Researcher: This site on Enterococcus coproporphyrinogen III oxidase mixes aromatic and aliphatic side chains with charges and exposed backbone. How can a minibinder cover the greasy parts without stranding polar groups away from water?

The target sequence is: MPKHDFTIVPHSEKLTYKDVELKDAVSVDDALILYLLDSLQWVESSWNDIFKKNIGINYYGVTFFVGEEITHLKSILESWVSLFKNAPNEFTMQKAIYPEEPFFKENILKELLSVIKLCDTALLENNVLVHYGI

The starting binder, 64 residues long, is: QDEESEYTEAMIAAFRAEMDAYLATLNKDKLEDFKEYAEFYKKIKKHWSSEIILELVEEALAEQ

In silico complex, binder last:
């Protein structure tokens, strides 16, 4: 299963994808990101360079979130947590490109809550939340 | 045959199809930029997809 990695890096005016290390990164399954991809397109961000402003995640690249962008992403992730609390313990999603891949509710919630913790840490430290795509 | 191998083949085929569709939207300059990213991606993530990505981007560049 391809994975998206989330981490935090120090804020820099010259930050690019080449400055990202995946130390202490949280991994999220691509199948989950794809299921929720449309909601991720609501968040302002920067793609590959901190100055290259865009909207949503850079699926085949790196995404940077700063300040209010992190707050907005966190709010969406919290909404996803609320959604999946209503899910069965195990289920499948028809819209995933990986056919017949089961999802486990406990794993989904753990992944989402872990990214929410990163959002909180990045906001507290005034650092950059990083999404590293596939 | 190994069931894990069969599952992996179907997942790889889905990944290749999506990547081909994405690369088809890129012009030559964007393909060159993406190749640089893909080379860095291979060093950082060390994922089975990295060789596939580089193969596909080289093929797309050759078609320019």
């Amino acid at each position: 299963m391809p994975k998206h990695d989330f981490t935090i890096v120090p804020h820099s005016e010259k930050l690019t994808y080449k400055d990202v290390e995946l130390k202490d990164a949280v991994s999220v399954d691509d199948a989950l990101i794809l299921y929720l991809l449309d909601s991720l397109q609501w968040v302002e961000s920067s793609w590959n360079d901190i100055f290259k402003k865009n909207i949503g995640i850079n699926y085949y690249g790196v995404t940077f979130f700063v300040g209010e962008e992190i707050t907005h992403l966190k709010s969406i992730l919290e909404s996803w947590v609320s959604l999946f609390k209503n899910a069965p313990n195990e289920f499948t999603m028809q819209k995933a490109i990986y056919p017949e891949e089961p999802f486990f509710k406990e794993n989904i919630l753990k992944e989402l809550l872990s990214v929410i913790k990163l959002c909180d840490t990045a906001l507290l430290e005034n650092n950059v939340l990083v999404h590293y795509g596939i | 045959q190994d069931e894990e191998s069969e599952y992996t083949e179907a997942m790889i085929a889905a990944f290749r199809a999506e990547m081909d569709a994405y690369l088809a939207t890129l012009n030559k300059d964007k393909l060159e930029d993406f190749k640089e990213y893909a080379e860095f991606y291979k060093k950082i993530k060390k994922h089975w997809s990295s060789e596939i990505i580089l193969e596909l981007v080289e093929e797309a560049l050759a078609e320019q």

Modeller: All structures and binding effects here are computer predictions, not measurements. Each mutant is built on the current lead, initially the starting binder, and compared with it.

Researcher: What does M11A+F15D do in the binder's first helix?

Modeller: It ranks far lower, and no reliable bound arrangement emerges. Met11 ordinarily rests against the target's Met1 and Tyr98, and Phe15 against its Pro2 and Ile134. Shrinking one and charging the other probably dismantles a hydrophobic patch.

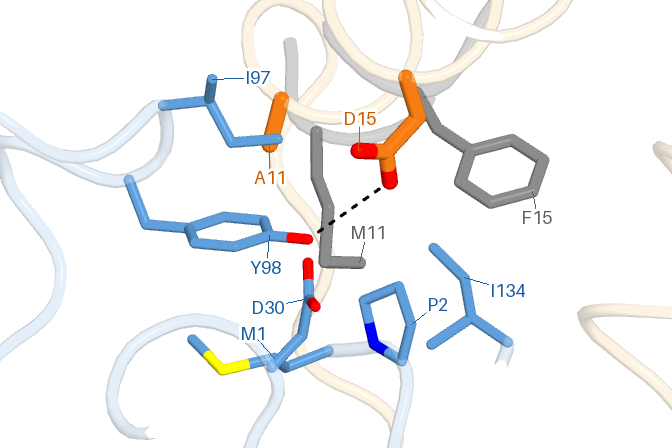
M11A+F15D near the target's Met1, Pro2, Tyr98 and Ile134, with old side chains gray, new ones orange and target residues blue. Each close-up shows one of several predicted models, with close polar atoms joined by dashes; the text counts only contacts that most of the models share.

Researcher: And F34Y+Y37F, in the second helix?

Modeller: The modelled interaction gets stronger, making this the current lead. Tyr34 keeps the target's Tyr60 and adds its Ile134, including a backbone hydrogen bond. Phe37 gives up the target's Tyr60 but gains Val62 and Ile134 while retaining Tyr17, Gly61 and Tyr132. The hydroxyl may be better placed at 34, though the two effects cannot be separated.

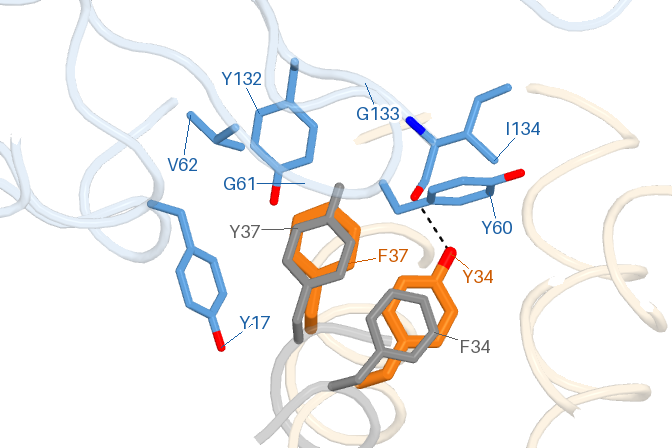
F34Y+Y37F with the target's Tyr17, Tyr60, Val62, Tyr132 and Ile134.

Researcher: What about E6D?

Modeller: The ranking is essentially unchanged, so Glu6 stays. The shorter Asp6 loses a salt bridge to the target's Lys3 and a backbone hydrogen bond to its Met1, suggesting that neither contributes much.

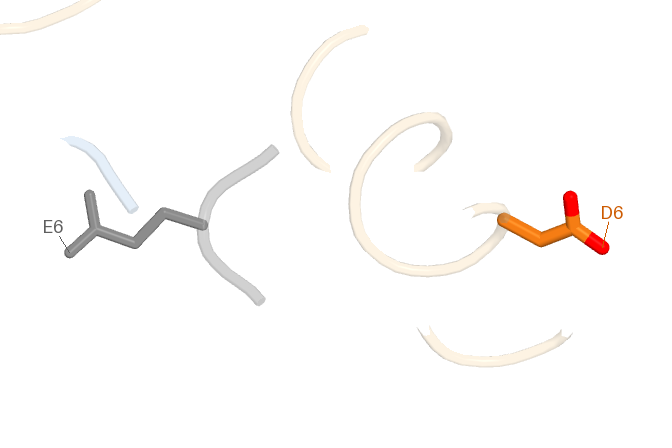
E6D, with the old binder laid onto the new pose and no target residue close enough to draw.

Researcher: How does E18T+Y22I+E36V fare?

Modeller: Much lower in rank, with no dependable placement on the target. The mutations replace Glu18 beside the target's Ile97, Tyr22 against its Tyr60, and Glu36, which forms a salt bridge with its Lys18. All three newcomers are beta-branched and may reach poorly or strain the helices.

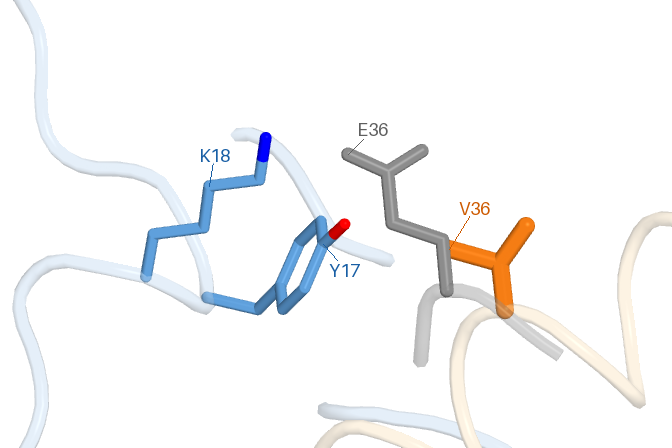
E36V beside the target's Tyr17 and Lys18.

Researcher: What happens with S49V, in the third helix?

Modeller: The modelled interaction gets weaker. Valine touches the target's Pro2 just as serine does, so the local contact explains little. The binder's His47 loses its hydrogen bond to the backbone of the target's Met1, perhaps reflecting a small shift.

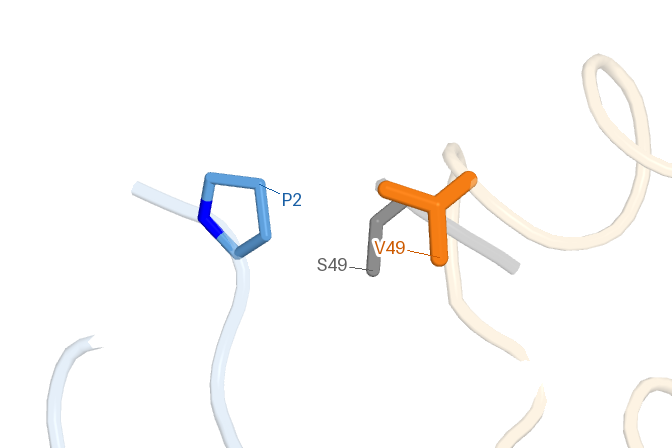
S49V next to the target's Pro2.

Researcher: And M11N+K45I?

Modeller: That ranks lower. Asn11 hydrogen-bonds to the target's Glu101 but leaves its Met1. In the binder's loop, Lys45 forms a salt bridge with the target's Asp5 and hydrogen bonds to the backbone of its Lys3 and Tyr132. Isoleucine can do neither, and new bonds from the binder's Tyr41 and His47 to that aspartate apparently fail to compensate.

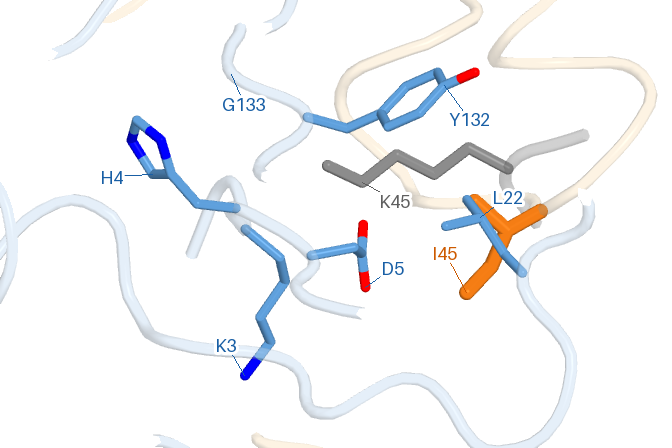
K45I among the target's Lys3, Asp5, Leu22 and Tyr132.

Researcher: What comes of S5E+I53F?

Modeller: A much weaker modelled interaction. Binder position 5 has no lasting target contact either way. Ile53 lies against the target's Ile134, whereas Phe53 meets its Tyr60, and the binder's Tyr34 loses its backbone bond. The ring may crowd this corner, although Glu5 could also contribute.

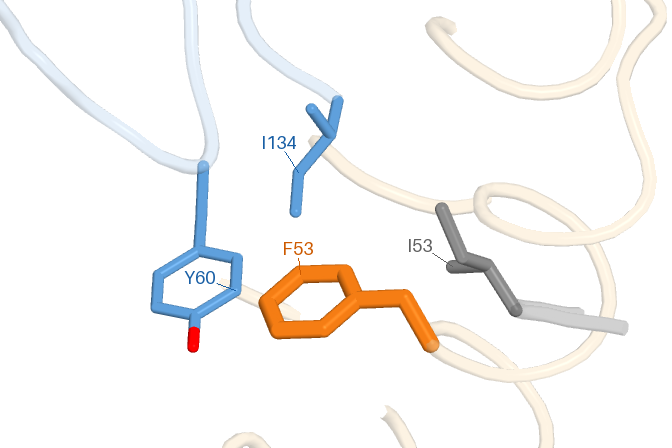
I53F with the target's Tyr60 and Ile134.

Researcher: What about F15L alone?

Modeller: It ranks below the current lead. Leu15 keeps the target's Pro2 but no longer reaches its Ile134. Both side chains are hydrophobic, so the likely difference is the ring's ability to span the two.

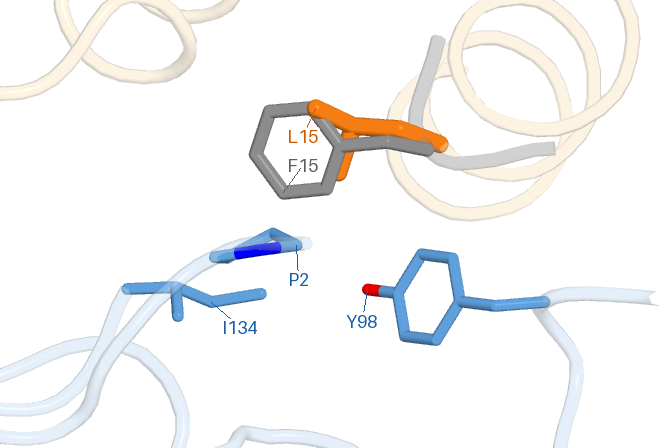
F15L near the target's Pro2, Tyr98 and Ile134.

Researcher: And M11I+F15V+M19W?

Modeller: The modelled interaction weakens sharply. Ile11 loses the target's Met1 and Glu101, and Val15 loses its Ile134. Trp19 picks up that isoleucine alongside the target's Tyr60, but the binder's Tyr34 loses its bond there. Bulk at 19 seems unable to replace reach at 11 and 15.

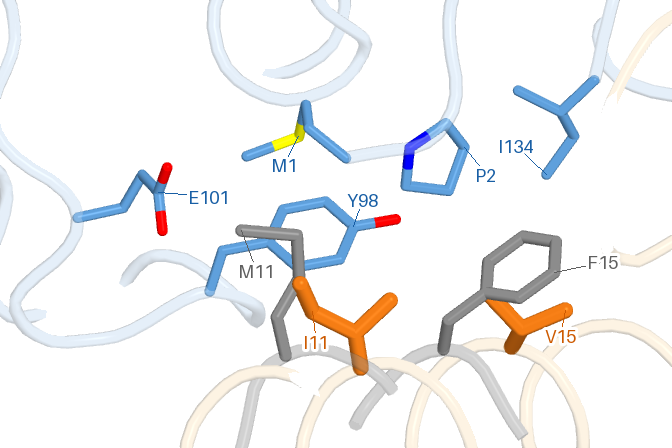
M11I+F15V with the target's Met1, Pro2, Tyr98, Glu101 and Ile134.

Researcher: How about Y34F+E36M+F40Y?

Modeller: This mutant falls far down the ranking. Phe34 lacks the hydrogen bond to the target's Ile134, and Met36 only grazes its Lys18, with no salt bridge. Tyr40 bonds to that lysine's backbone but leaves the target's Tyr132. The new bond probably cannot repay those losses.

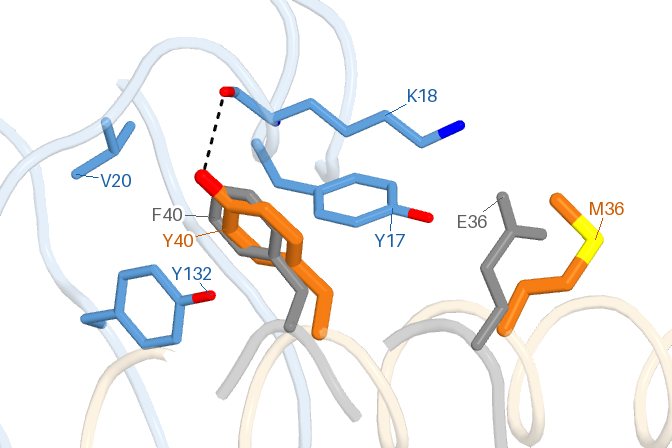
E36M+F40Y beside the target's Tyr17, Lys18 and Tyr132.

Researcher: What does M11W+W48K give?

Modeller: It ranks far lower. Trp11 keeps methionine's partners and adds the target's Pro99, but Lys48 abandons the target's Met1 and Pro2, which Trp48 covers. Uncovering that nonpolar patch is a plausible cost, though crowding at 11 is possible too.

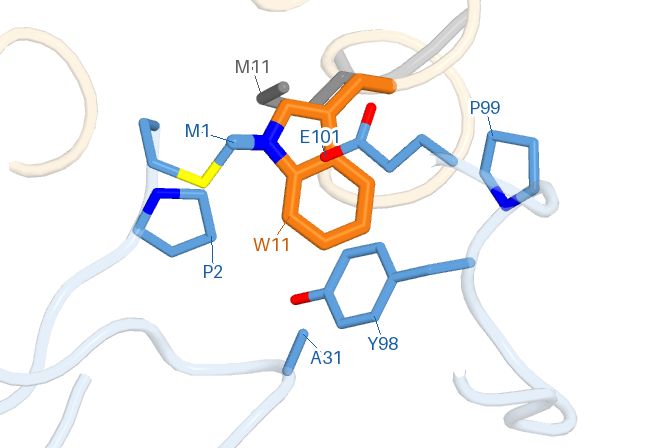
M11W near the target's Met1, Tyr98, Pro99 and Glu101.

Researcher: And I44E?

Modeller: The modelled interaction gets far weaker. Ile44 nestles against the target's Leu22 and Tyr132, while glutamate merely skims them. A carboxylate is costly to pull out of water, and this spot appears to offer it no partner.

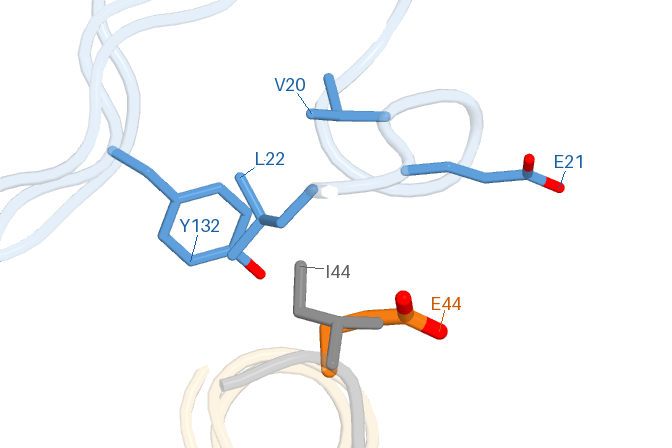
I44E by the target's Val20, Glu21, Leu22 and Tyr132.

Researcher: What about Y41S?

Modeller: It ranks higher and becomes the current lead. Ser41 retains the target's Tyr132 but gives up its Ile134. Elsewhere, the binder's Lys45 settles against that tyrosine, and its Tyr7 against the target's Pro99 and Glu101. Removing a bulky ring may let the binder seat better, though the contacts alone do not establish that.

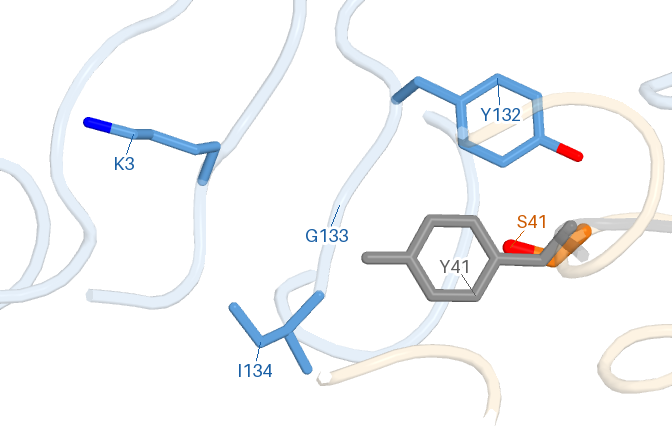
Y41S with the target's Lys3, Tyr132, Gly133 and Ile134.

Researcher: How does E18M+Y22H+I52V do?

Modeller: The modelled interaction strengthens, and all three mutations carry forward. Met18 trades glutamate's hydrogen bond to the target's Tyr60 for contact with its Tyr59, while keeping Ile97. His22 lies against the target's Tyr60 as tyrosine does, and position 52 stays off the interface. Methionine plausibly suits those nonpolar neighbours, but no mutant tests it alone.

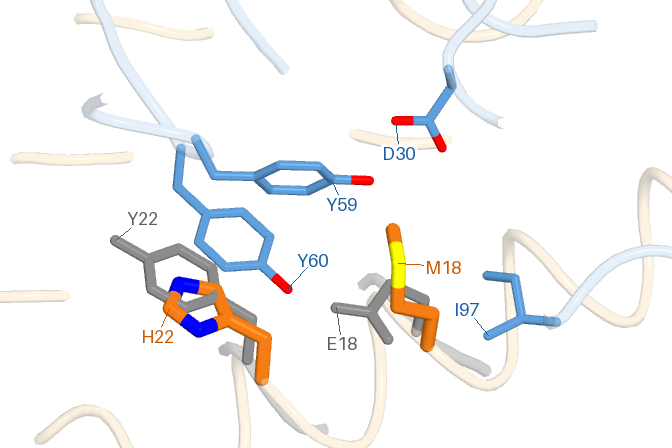
E18M+Y22H near the target's Tyr59, Tyr60 and Ile97.

Researcher: And M19D+F37Y+K45L?

Modeller: Its rank drops steeply. Asp19 hydrogen-bonds to the target's Tyr60, and Tyr37 to the backbone of its Gly133. Leu45, however, forfeits lysine's salt bridge and backbone bonds, while Asp19 puts a charge where methionine lay against a ring. Either could outweigh the gains.

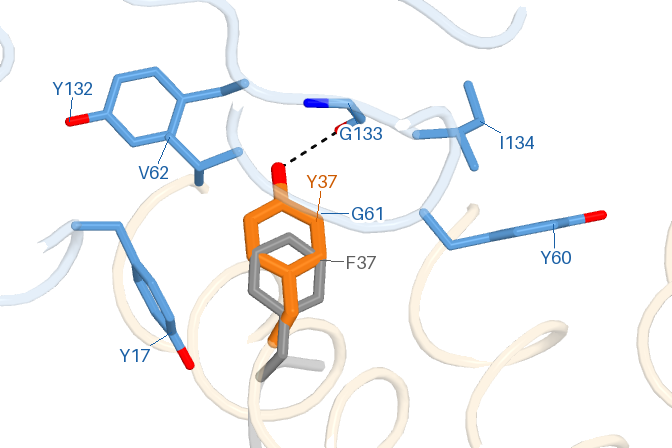
F37Y among the target's Tyr17, Tyr60, Val62, Tyr132 and Gly133.

Researcher: What happens with Y7H+F15I?

Modeller: The modelled interaction holds about level, so the current lead stands. His7 loses tyrosine's contacts with the target's Pro99 and Glu101, and Ile15 keeps its Pro2 but not Ile134. The binder's Met18 now reaches that isoleucine, which might explain why losing the ring at 15 is tolerated here.

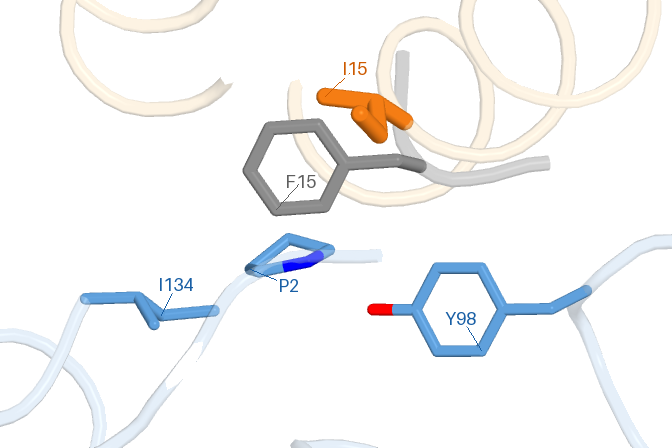
F15I near the target's Pro2, Tyr98 and Ile134.

Researcher: And A17K+F40Q+I44L?

Modeller: It ranks about equally and is not adopted. Binder position 17 stays clear of the target. Gln40 preserves phenylalanine's contacts with the target's Tyr17 and Lys18, adding hydrogen bonds to its Tyr17 backbone and Tyr132. Leu44 keeps the target's Leu22 and Tyr132. Similar coverage probably accounts for the tie.

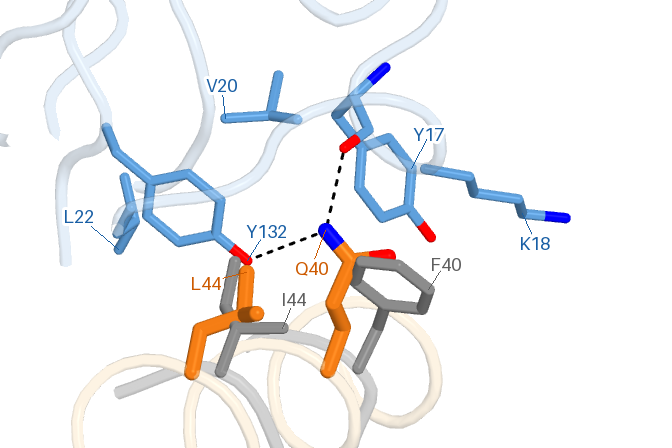
F40Q+I44L with the target's Tyr17, Lys18, Leu22 and Tyr132.

Researcher: What about F37V+F40D?

Modeller: The modelled interaction is much weaker. Both residues retain only the target's Tyr17: Val37 loses Gly61, Val62 and Tyr132, and Asp40 loses Lys18. The binder's Glu36 also loses its salt bridge. These short side chains likely leave the surface poorly covered.

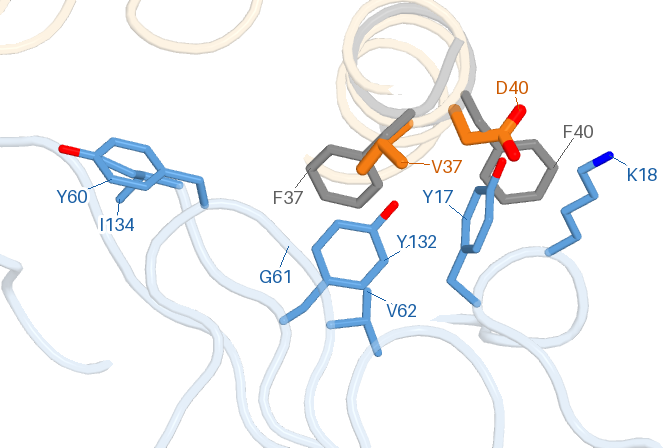
F37V+F40D by the target's Tyr17, Lys18, Gly61, Val62 and Tyr132.

Researcher: Which design comes out best overall?

Modeller: The one carrying E18M+Y22H+F34Y+Y37F+Y41S+I52V. It ranks far above the start, with a confidently predicted interface.

Its sequence is: QDEESEYTEAMIAAFRAMMDAHLATLNKDKLEDYKEFAEFSKKIKKHWSSEVILELVEEALAEQ

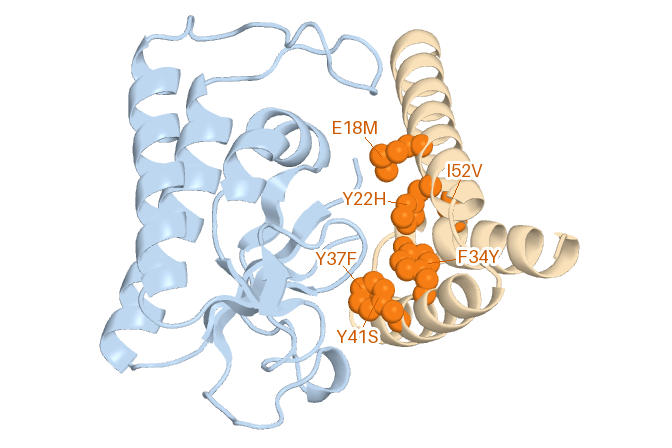
The whole final complex, with the target pale blue, the binder pale orange and side chains that differ from the start as orange spheres.

Researcher: So what does this target want from a binder?

Modeller: The predictions favor broad nonpolar coverage with a few well-placed polar groups. On the binder's first helix, that means Met11 against the target's Met1 and Tyr98, Phe15 spanning its Pro2 and Ile134, and Met18, Met19 and a ring at 22 along its Tyr59, Tyr60 and Ile97.

On the second helix, they favor Tyr34 bonding to the backbone of the target's Ile134, Phe37 over its Tyr17, Val62 and Tyr132, a small serine at 41, and isoleucine or leucine at 44. Position 40 accepts phenylalanine or, in the combination tried, glutamine. Beyond that helix, the binder's Ser49 and Trp48 meet the target's Pro2, and its Ile53 meets the target's Ile134.

The favored charges have partners: the binder's Glu36 with the target's Lys18, and its Lys45 with the target's Asp5 and nearby backbone. The predictions argue against glutamate at 44, valine at 49 and, less conclusively, aspartate at 15, 19 or 40, a ring at 53, or short side chains at 11 and 37. Several of these preferences rest on combined mutations, so they hold more firmly for the patch than for any single residue.